Leucyl aminopeptidase from Hyphomicrobiales poses a mixed chemical problem at this site. Its strands display aromatic and aliphatic side chains, while the neighbouring loops carry acidic groups and exposed backbone. A binder has to cover the oily surface without stranding polar groups away from water.

Target sequence, possibly one domain of the enzyme: MAESILPQRQTPKLIVVAAFDRDEEGSLQAVYGPAEQQSEERAIRTAKALAGKHAGAIAWSREANPSIGEYGEPKTLFIGGDVPDME

Starting design, a 64-residue helical minibinder: MSERVERFARKIERAAEEGPEALRRVERELRRMMRSPDVSNEEMLEFLLLVFRLKRLIREAERR

This is the structural model for those sequences.
């Protein structure tokens, strides 16, 4: 009997972009996001563009397990500017 | 604002008065929290802002 019964959704990913500017004290403030993206490629492209306009930008993804409300560890897709990585 | 984020903000303030070793301990604790499966992406963003502050404070403390 059929292997055609795949989940309608593969393990979904939440793919997110955020951008930051520095305030007068030199601290980062979030000025964009966290905003979900449709693909990792789009997230990287968006984060690159934001990094050219802001002090920094980052894109990351996580696997999502909505049935138990849990998420995988974040994976960095792109970092531009003076922003710490996820690791 | 998440209560976890506020607790870490206070830990950073206290650790800054103690020195770079205390700040590094808080950073390790925060990065461990960031790997937890129940952290939302909104909280993750706030934690990144705190990591940036920690790294600046460590650099400043080590320059003295």
């Amino acid at each position: 009997m059929a292997e055609s019964i795949l989940p309608q959704r593969q393990t979904p990913k939440l793919i997110v972009v955020a951008a930051f500017d520095r305030d007068e004290e030199g601290s980062l403030q979030a000025v964009y996001g966290p905003a979900e993206q449709q693909s990792e490629e789009r997230a990287i492209r968006t984060a690159k563009a934001l990094a050219g306009k802001h002090a920094g930008a980052i894109a990351w993804s996580r696997e999502a397990n909505p049935s138990i409300g849990e998420y995988g560890e974040p994976k960095t897709l792109f970092i531009g500017g003076d922003v710490p990585d996820m690791e | 604002m998440s209560e976890r984020v506020e607790r870490f903000a206070r830990k950073i303030e206290r650790a800054a008065e103690e020195g770079p070793e205390a700040l590094r301990r808080v950073e390790r604790e925060l990065r461990r929290m960031m790997r937890s499966p129940d952290v939302s992406n909104e909280e993750m963003l706030e934690f990144l802002l705190l990591v940036f502050r920690l790294k600046r404070l460590i650099r400043e403390a080590e320059r003295r």

All structures here, and all effects on binding, are computed rather than measured. Each step mutates the running best and is compared with it. Residues belong to the binder unless marked as the target's.

## Step 1: P37L and M44E

Do P37L and M44E leave binding intact?

Prediction: No, they impair it severely. In the starting design, loop residue P37 rests on target E70 and shares a backbone hydrogen bond with target Y71. M44, in helix 3, lies against target W60, P74 and M86. The variant has no reliable placement. Burying a charge among those nonpolar groups is a plausible cause, though losing the proline may also matter. The starting design stays.

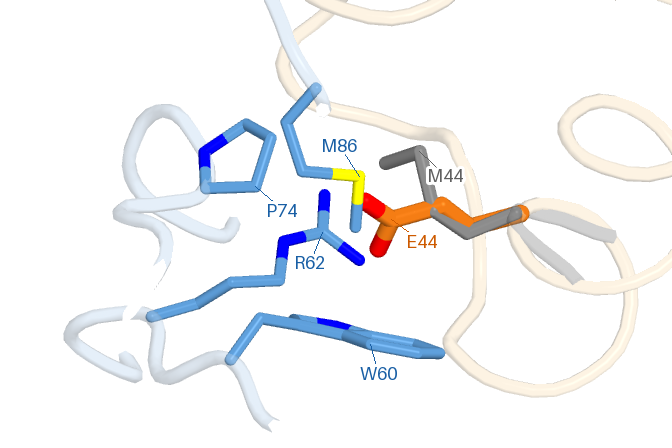
M44E overlaid on the earlier pose, with the old side chain gray, the new one orange, and target W60, R62, P74 and M86 blue. In every panel, a dashed line is a polar contact in that particular model; only those that persist from model to model count as bonds in the text.

## Step 2: R35K and L45V

Are R35K and L45V together positive, negative or null for affinity?

Prediction: Positive, most likely. In helix 2, K35 keeps the arginine's contact with target E73. In helix 3, V45 still meets target F20 and P34 but no longer reaches target A30, and M44 loses target P74. A compact side chain may suit position 45, but the contacts do not explain the gain or assign it to either mutation. Both carry forward.

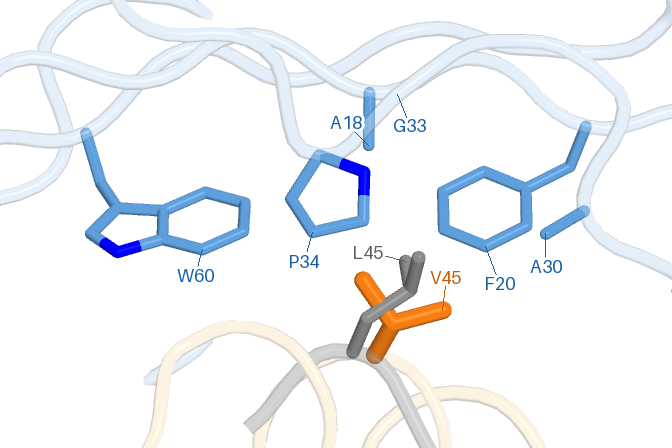
L45V with target A18, F20, A30, G33, P34 and W60.

## Step 3: L49I

Does L49I make the binder stick better to the target?

Prediction: Yes, it improves binding. This helix 3 position keeps target F20 and L28 and gives up target Q29, while neighbouring L48 gains contact with target F20. Isoleucine is as large as leucine but branches closer to the backbone, which may let the helix fit more closely around that aromatic ring. L49I joins the running best.

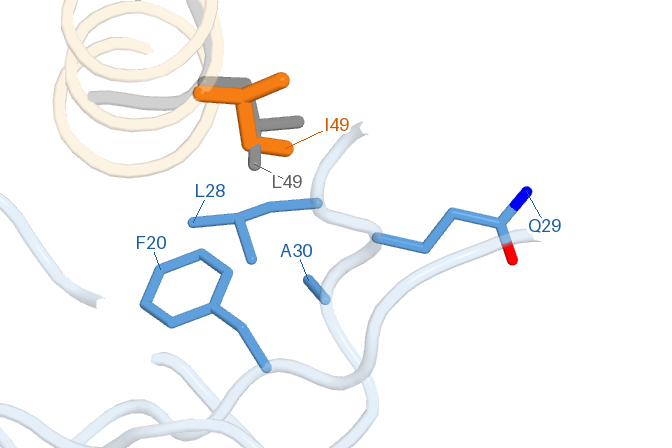
L49I with target F20, L28, Q29 and A30.

## Step 4: L48W

Does L48W strengthen binding to the target?

Prediction: No, binding gets much weaker. L48, in helix 3, touches target F20, I58 and M86, whereas tryptophan meets target I58, W60 and I79. Elsewhere, R31 loses its hydrogen bond and salt bridge to target D85 and its contact with target E87, and R56 comes near the like charge of target R22. The bulky ring seems to fit only by disturbing the rest of the interface. L48 stays.

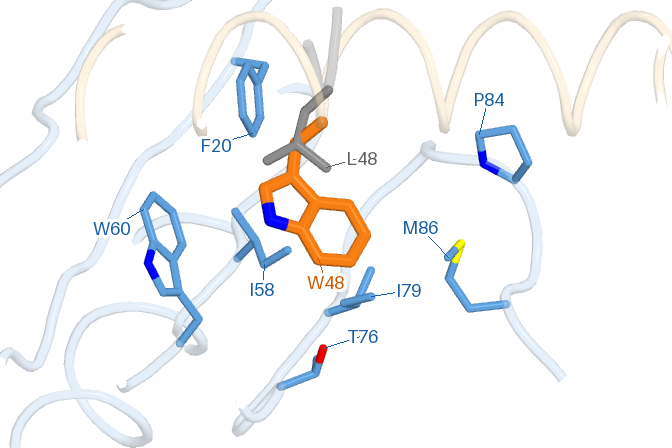
L48W with target F20, I58, W60, T76, I79, P84 and M86.

## Step 5: R31Q, P37Y, L48Y and V51Q

Gain, loss or no change from R31Q, P37Y, L48Y and V51Q?

Prediction: A large loss. In helix 2, Q31 gives up the arginine's links to target D85 and E87, while Y37 keeps the proline's contacts. Y48 hydrogen-bonds to target T76 but leaves target F20, and Q51 trades target P84 for target M86. A large ring at 48 may again be costly, although its effect is not isolated. None is kept.

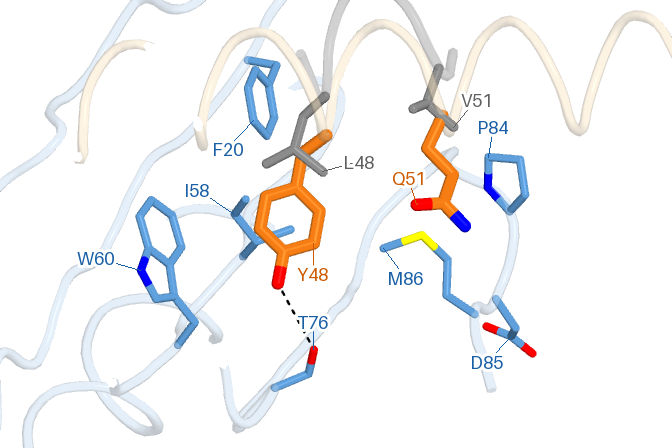
L48Y and V51Q with target F20, I58, W60, T76, P84, D85 and M86.

## Step 6: N41Y and K55V

Is binding preserved, improved or reduced following N41Y and K55V?

Prediction: Greatly reduced. In the running best, N41 sits early in helix 3 against target P34 and W60, and K55 only grazes target P84. No dependable complex emerges for the variant. Tyrosine may crowd the space that asparagine fills, but K55V could contribute. Both are dropped.

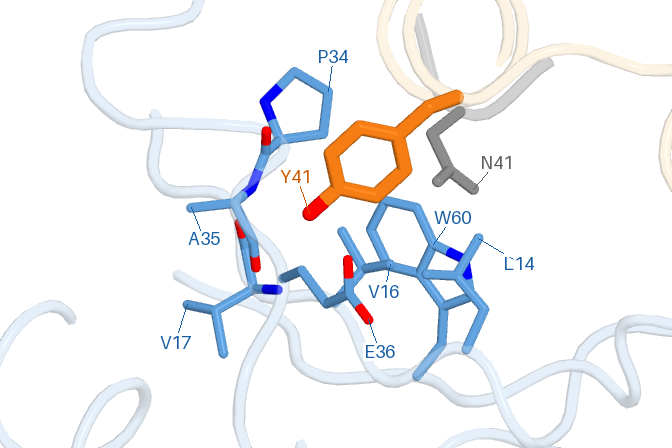
N41Y overlaid on the earlier pose, with target L14, V16, V17, P34, A35, E36 and W60.

## Step 7: V39E

Does V39E leave binding intact?

Prediction: No, it impairs binding badly. Loop residue V39 hydrogen-bonds through its backbone to target R62. Glutamate might look like a natural partner for that arginine, yet the variant cannot be placed with confidence. A backbone contact does not explain this side-chain effect, though the loop may change shape. V39 stays.

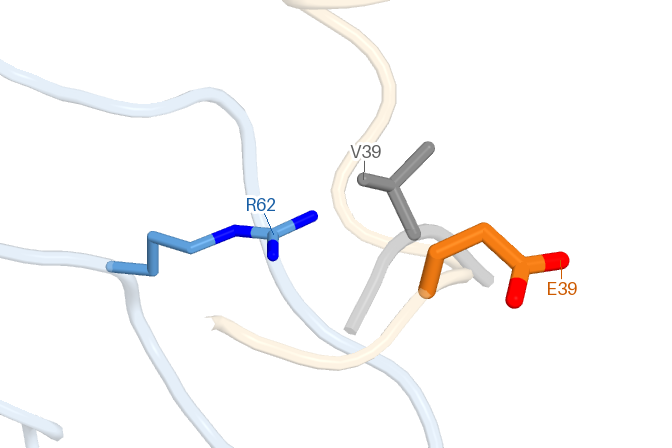
V39E overlaid on the earlier pose, with target R62.

## Step 8: M44D, V45Y, F52N and R53Y

Is the combination of M44D, V45Y, F52N and R53Y positive, negative or null for affinity?

Prediction: Strongly negative, most likely. Beforehand, M44 covers target W60 and M86, V45 covers target F20 and P34, and F52 spans target R22, S27, L28, D82 and P84. R53 hardly reaches target S27. The variant's position is uncertain, but charge at 44, bulk at 45 and a missing ring at 52 could each spoil the packing of helix 3. The running best stands.

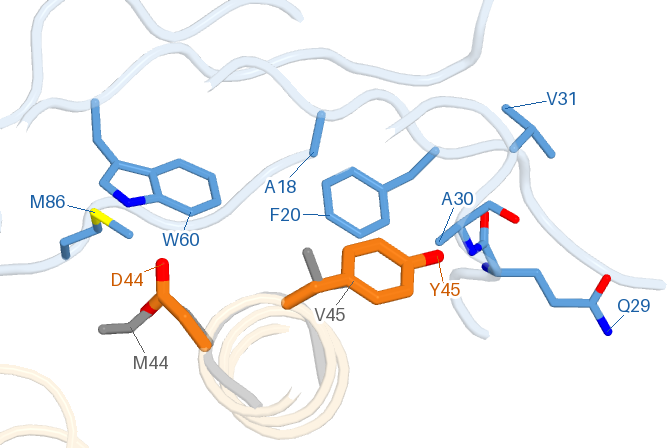
V45Y and M44D overlaid on the earlier pose, with target A18, F20, Q29, A30, V31, W60 and M86.

## Step 9: V51L

Does V51L give the binder a better hold on the target?

Prediction: No, it makes binding much worse. V51, in helix 3, rests on target P84, but L51 finds no lasting partner and the binder shifts. The backbones of M34 and K35 gain hydrogen bonds to target R62, while R31 loses target D85 and E87. With these particular neighbours, the longer side chain appears hard to accommodate. The mutation is not kept at this step.

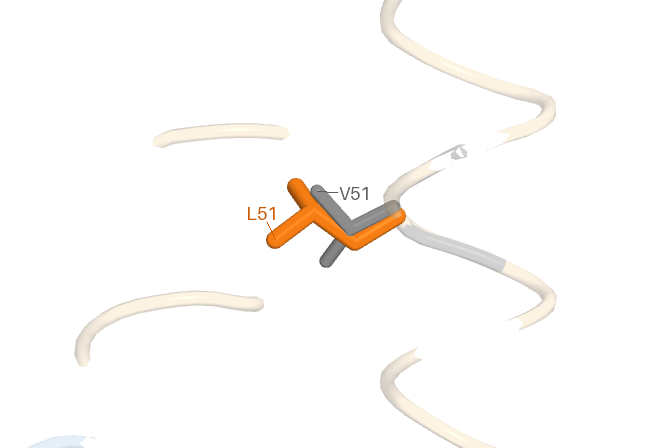
V51L, with the old binder overlaid on the new pose and no target residue close enough to draw.

## Step 10: E6R, M44T, V51L and F52Y

Do E6R, M44T, V51L and F52Y strengthen binding?

Prediction: Yes, they strengthen it. Position 6, in helix 1, has no steady contact before or after. T44 keeps target W60 and M86, and L51 this time stays on target P84. Y52 retains target S27, L28, D82 and P84 but loses target R22. The K35 backbone gains a hydrogen bond to target R62, and N41 trades target W60 for target V16. R31 loses its salt bridge with target D85 and its packing against target E87.

Since V51L alone is predicted to be harmful, its effect evidently depends on context. The smaller T44 or the altered ring at 52 may make room for it, but no single mutation can take the credit. All four carry forward.

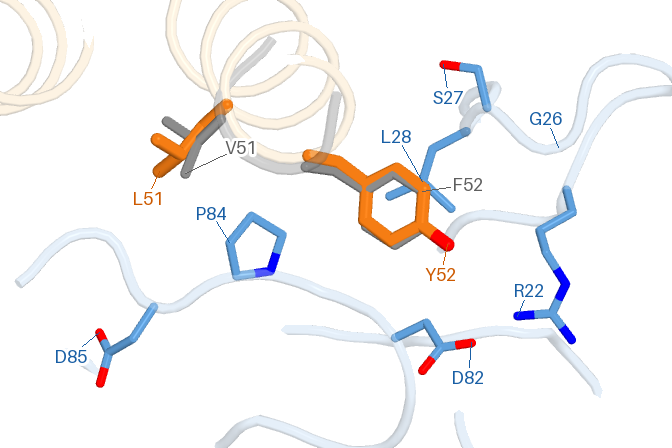
F52Y and V51L with target R22, G26, S27, L28, D82, P84 and D85.

## Step 11: K35R, P37G, V45L and L48W

Gain, loss or no change from K35R, P37G, V45L and L48W?

Prediction: A large loss. In the running best, K35 touches target E73 and P74 and forms a salt bridge with target E87. P37 holds target E70 and Y71, while V45 and L48 share target F20. The variant has no trustworthy pose. Step 4 makes tryptophan a suspect, and glycine may also loosen the loop. None is kept.

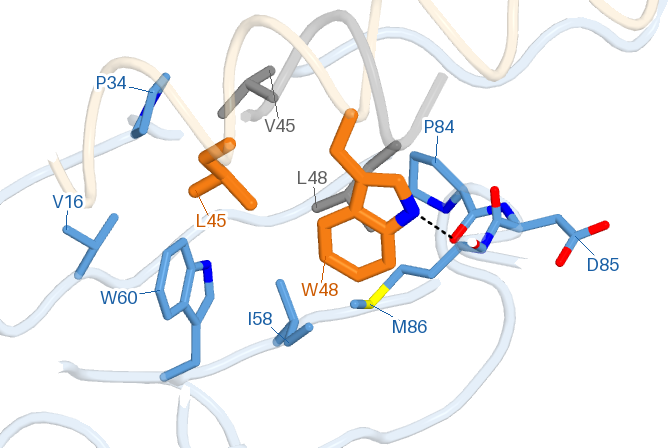
L48W and V45L with target V16, P34, I58, W60, P84, D85 and M86.

## Step 12: K35R and Y52F

Is binding preserved, improved or reduced following K35R and Y52F?

Prediction: Sharply reduced. One mutation enlarges the charged group beside target E73 and E87, and the other removes a hydroxyl from the ring beside target S27 and D82. Both restore starting residues, yet the variant finds no convincing position. The contacts do not explain so large an effect, and Y52 shows no hydrogen bond to the target. K35 and Y52 stay.

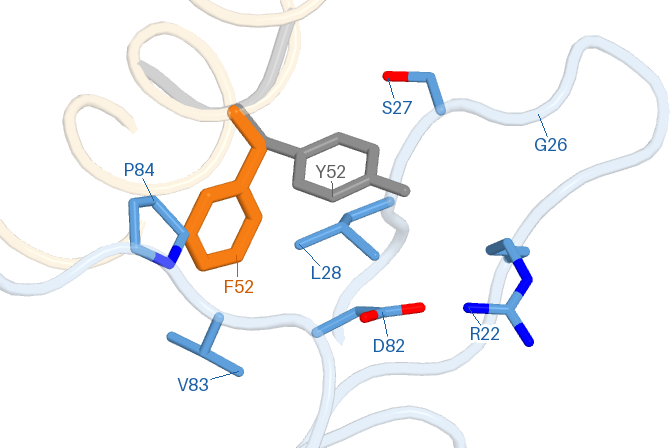
Y52F overlaid on the earlier pose, with target R22, G26, S27, L28, D82, V83 and P84.

## Step 13: S36Q, E42I, V45M and R56V

Do S36Q, E42I, V45M and R56V leave binding intact?

Prediction: No, they impair it severely. Beforehand, the loop backbone at S36 hydrogen-bonds to target R62, E42 and V45 touch target P34, and R56 hydrogen-bonds to the backbone of target G26. The new contacts cannot be read reliably. Valine's side chain cannot donate that last bond, and methionine may be too long for position 45. All four are dropped.

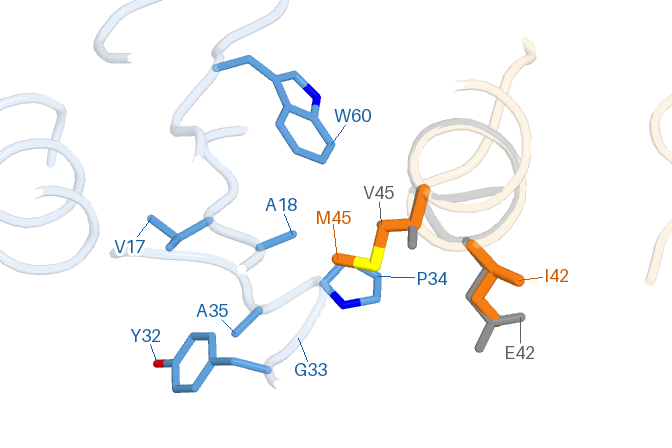
V45M and E42I overlaid on the earlier pose, with target V17, A18, Y32, G33, P34, A35 and W60.

## Step 14: R31H, I49Y, L51N and R56Y

Are R31H, I49Y, L51N and R56Y together positive, negative or null for affinity?

Prediction: Strongly negative, most likely. In the running best, R31 hydrogen-bonds to the backbone of target D85 and E87, and R56 to that of target G26. I49 covers target F20 and L28, and L51 covers target P84. The variant's placement is unresolved. Lost arginine reach, crowding at 49 and polarity at 51 are all possible causes. Nothing carries forward.

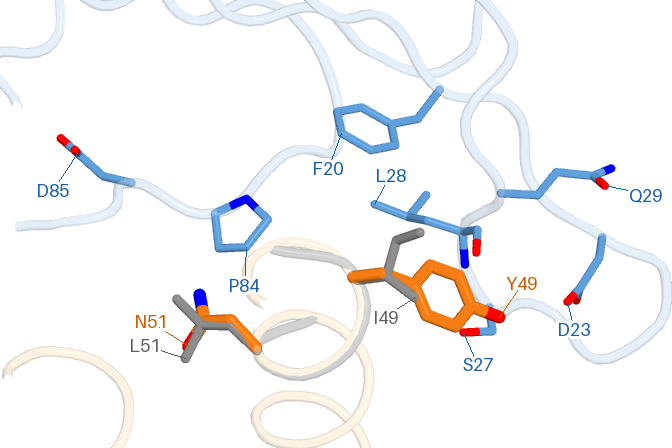
I49Y and L51N overlaid on the earlier pose, with target F20, D23, S27, L28, Q29, P84 and D85.

## Step 15: R31A, I49L, Y52F and R56L

Do R31A, I49L, Y52F and R56L make the binder stick better?

Prediction: No, they make binding far worse. Alanine and leucine cannot replace the arginines' hydrogen bonds to target D85, E87 and G26. I49L undoes step 3 beside target F20, and Y52F alters the ring against target L28 and P84. With no well-defined complex, the loss cannot be apportioned. The running best stands.

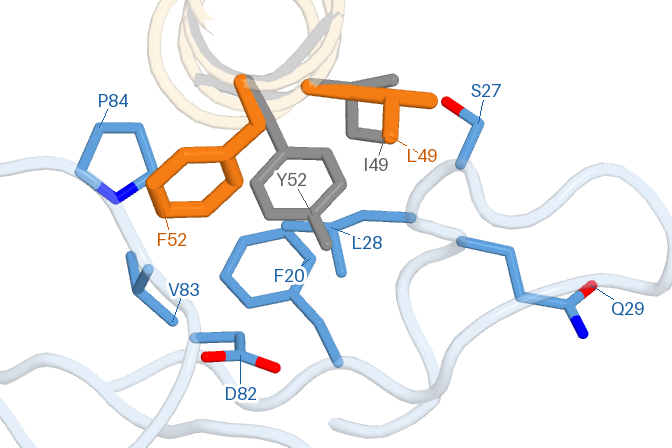
Y52F and I49L overlaid on the earlier pose, with target F20, S27, L28, Q29, D82, V83 and P84.

## Step 16: M34L and Y52F

Do M34L and Y52F strengthen binding?

Prediction: No, binding gets much weaker. Beforehand, M34 in helix 2 leans on target M86, and Y52 lies among target S27, L28, D82 and P84. The variant does not dock convincingly. Y52F also features in steps 12 and 15, which suggests that the hydroxyl matters in this background, but branched leucine may also fit poorly at 34. Neither is kept.

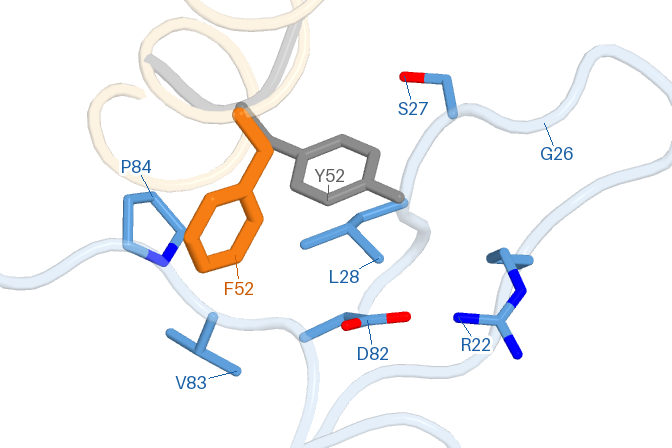
Y52F overlaid on the earlier pose, with target R22, G26, S27, L28, D82, V83 and P84.

## Step 17: P37R, V39Q, N41F and R56Q

Gain, loss or no change from P37R, V39Q, N41F and R56Q?

Prediction: A large loss. In the running best, the backbones of P37 and V39 hydrogen-bond to target Y71 and R62 respectively. N41 meets target V16 and P34, and R56 reaches target G26. The variant gives no reliable arrangement. A reshaped loop, a bulky ring at 41 or shorter reach at 56 could be responsible. None is kept.

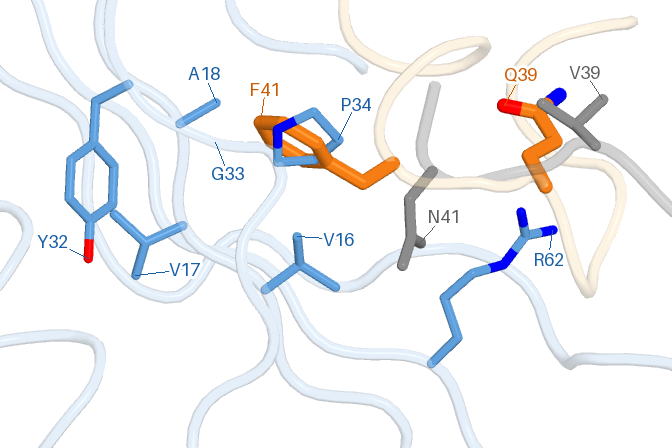
N41F and V39Q overlaid on the earlier pose, with target V16, V17, A18, Y32, G33, P34 and R62.

## What this target wants

The overall best is the design from step 10, which carries E6R, R35K, M44T, L45V, L49I, V51L and F52Y. It is predicted to bind far better than the start, with a confidently modelled interface.

Final sequence: MSERVRRFARKIERAAEEGPEALRRVERELRRMMKSPDVSNEETVEFLILLYRLKRLIREAERR

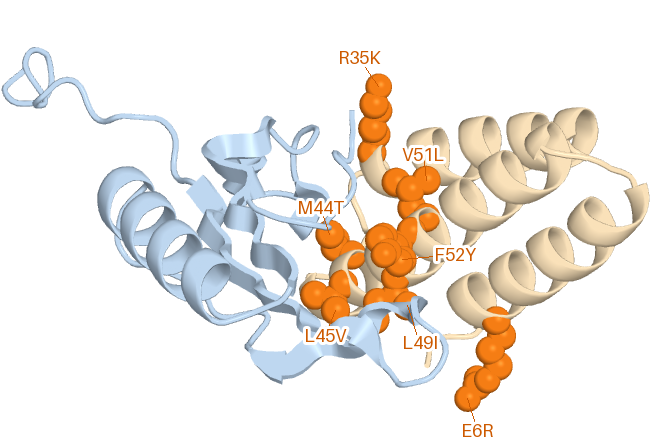
The whole final complex, with the target pale blue, the binder pale orange and side chains that differ from the start as orange spheres.

The predictions favor modestly sized aliphatic side chains where helix 3 crosses the target's strands: V45, L48 and I49 around target F20. Of the retained mutations, only L49I shows a predicted gain on its own. An uncharged residue at 44 suits target W60 and M86. L51 and Y52 cover target P84 and are favored as a set with T44 and R6.

Around this core, the predictions favor long basic side chains, with R31 and K35 beside the target's acidic tail and R56 at the backbone of target G26. They also favor keeping S36, P37 and V39, whose backbone pairs with target R62 and Y71.

They argue against tryptophan at 48, glutamate at 39 and V51L alone. Less certainly, because these come only in combinations, they disfavor acids at 44, aromatic rings at 41, 45 and 49, tyrosine at 48, replacing R31 or R56, and returning Y52 to phenylalanine in the final design.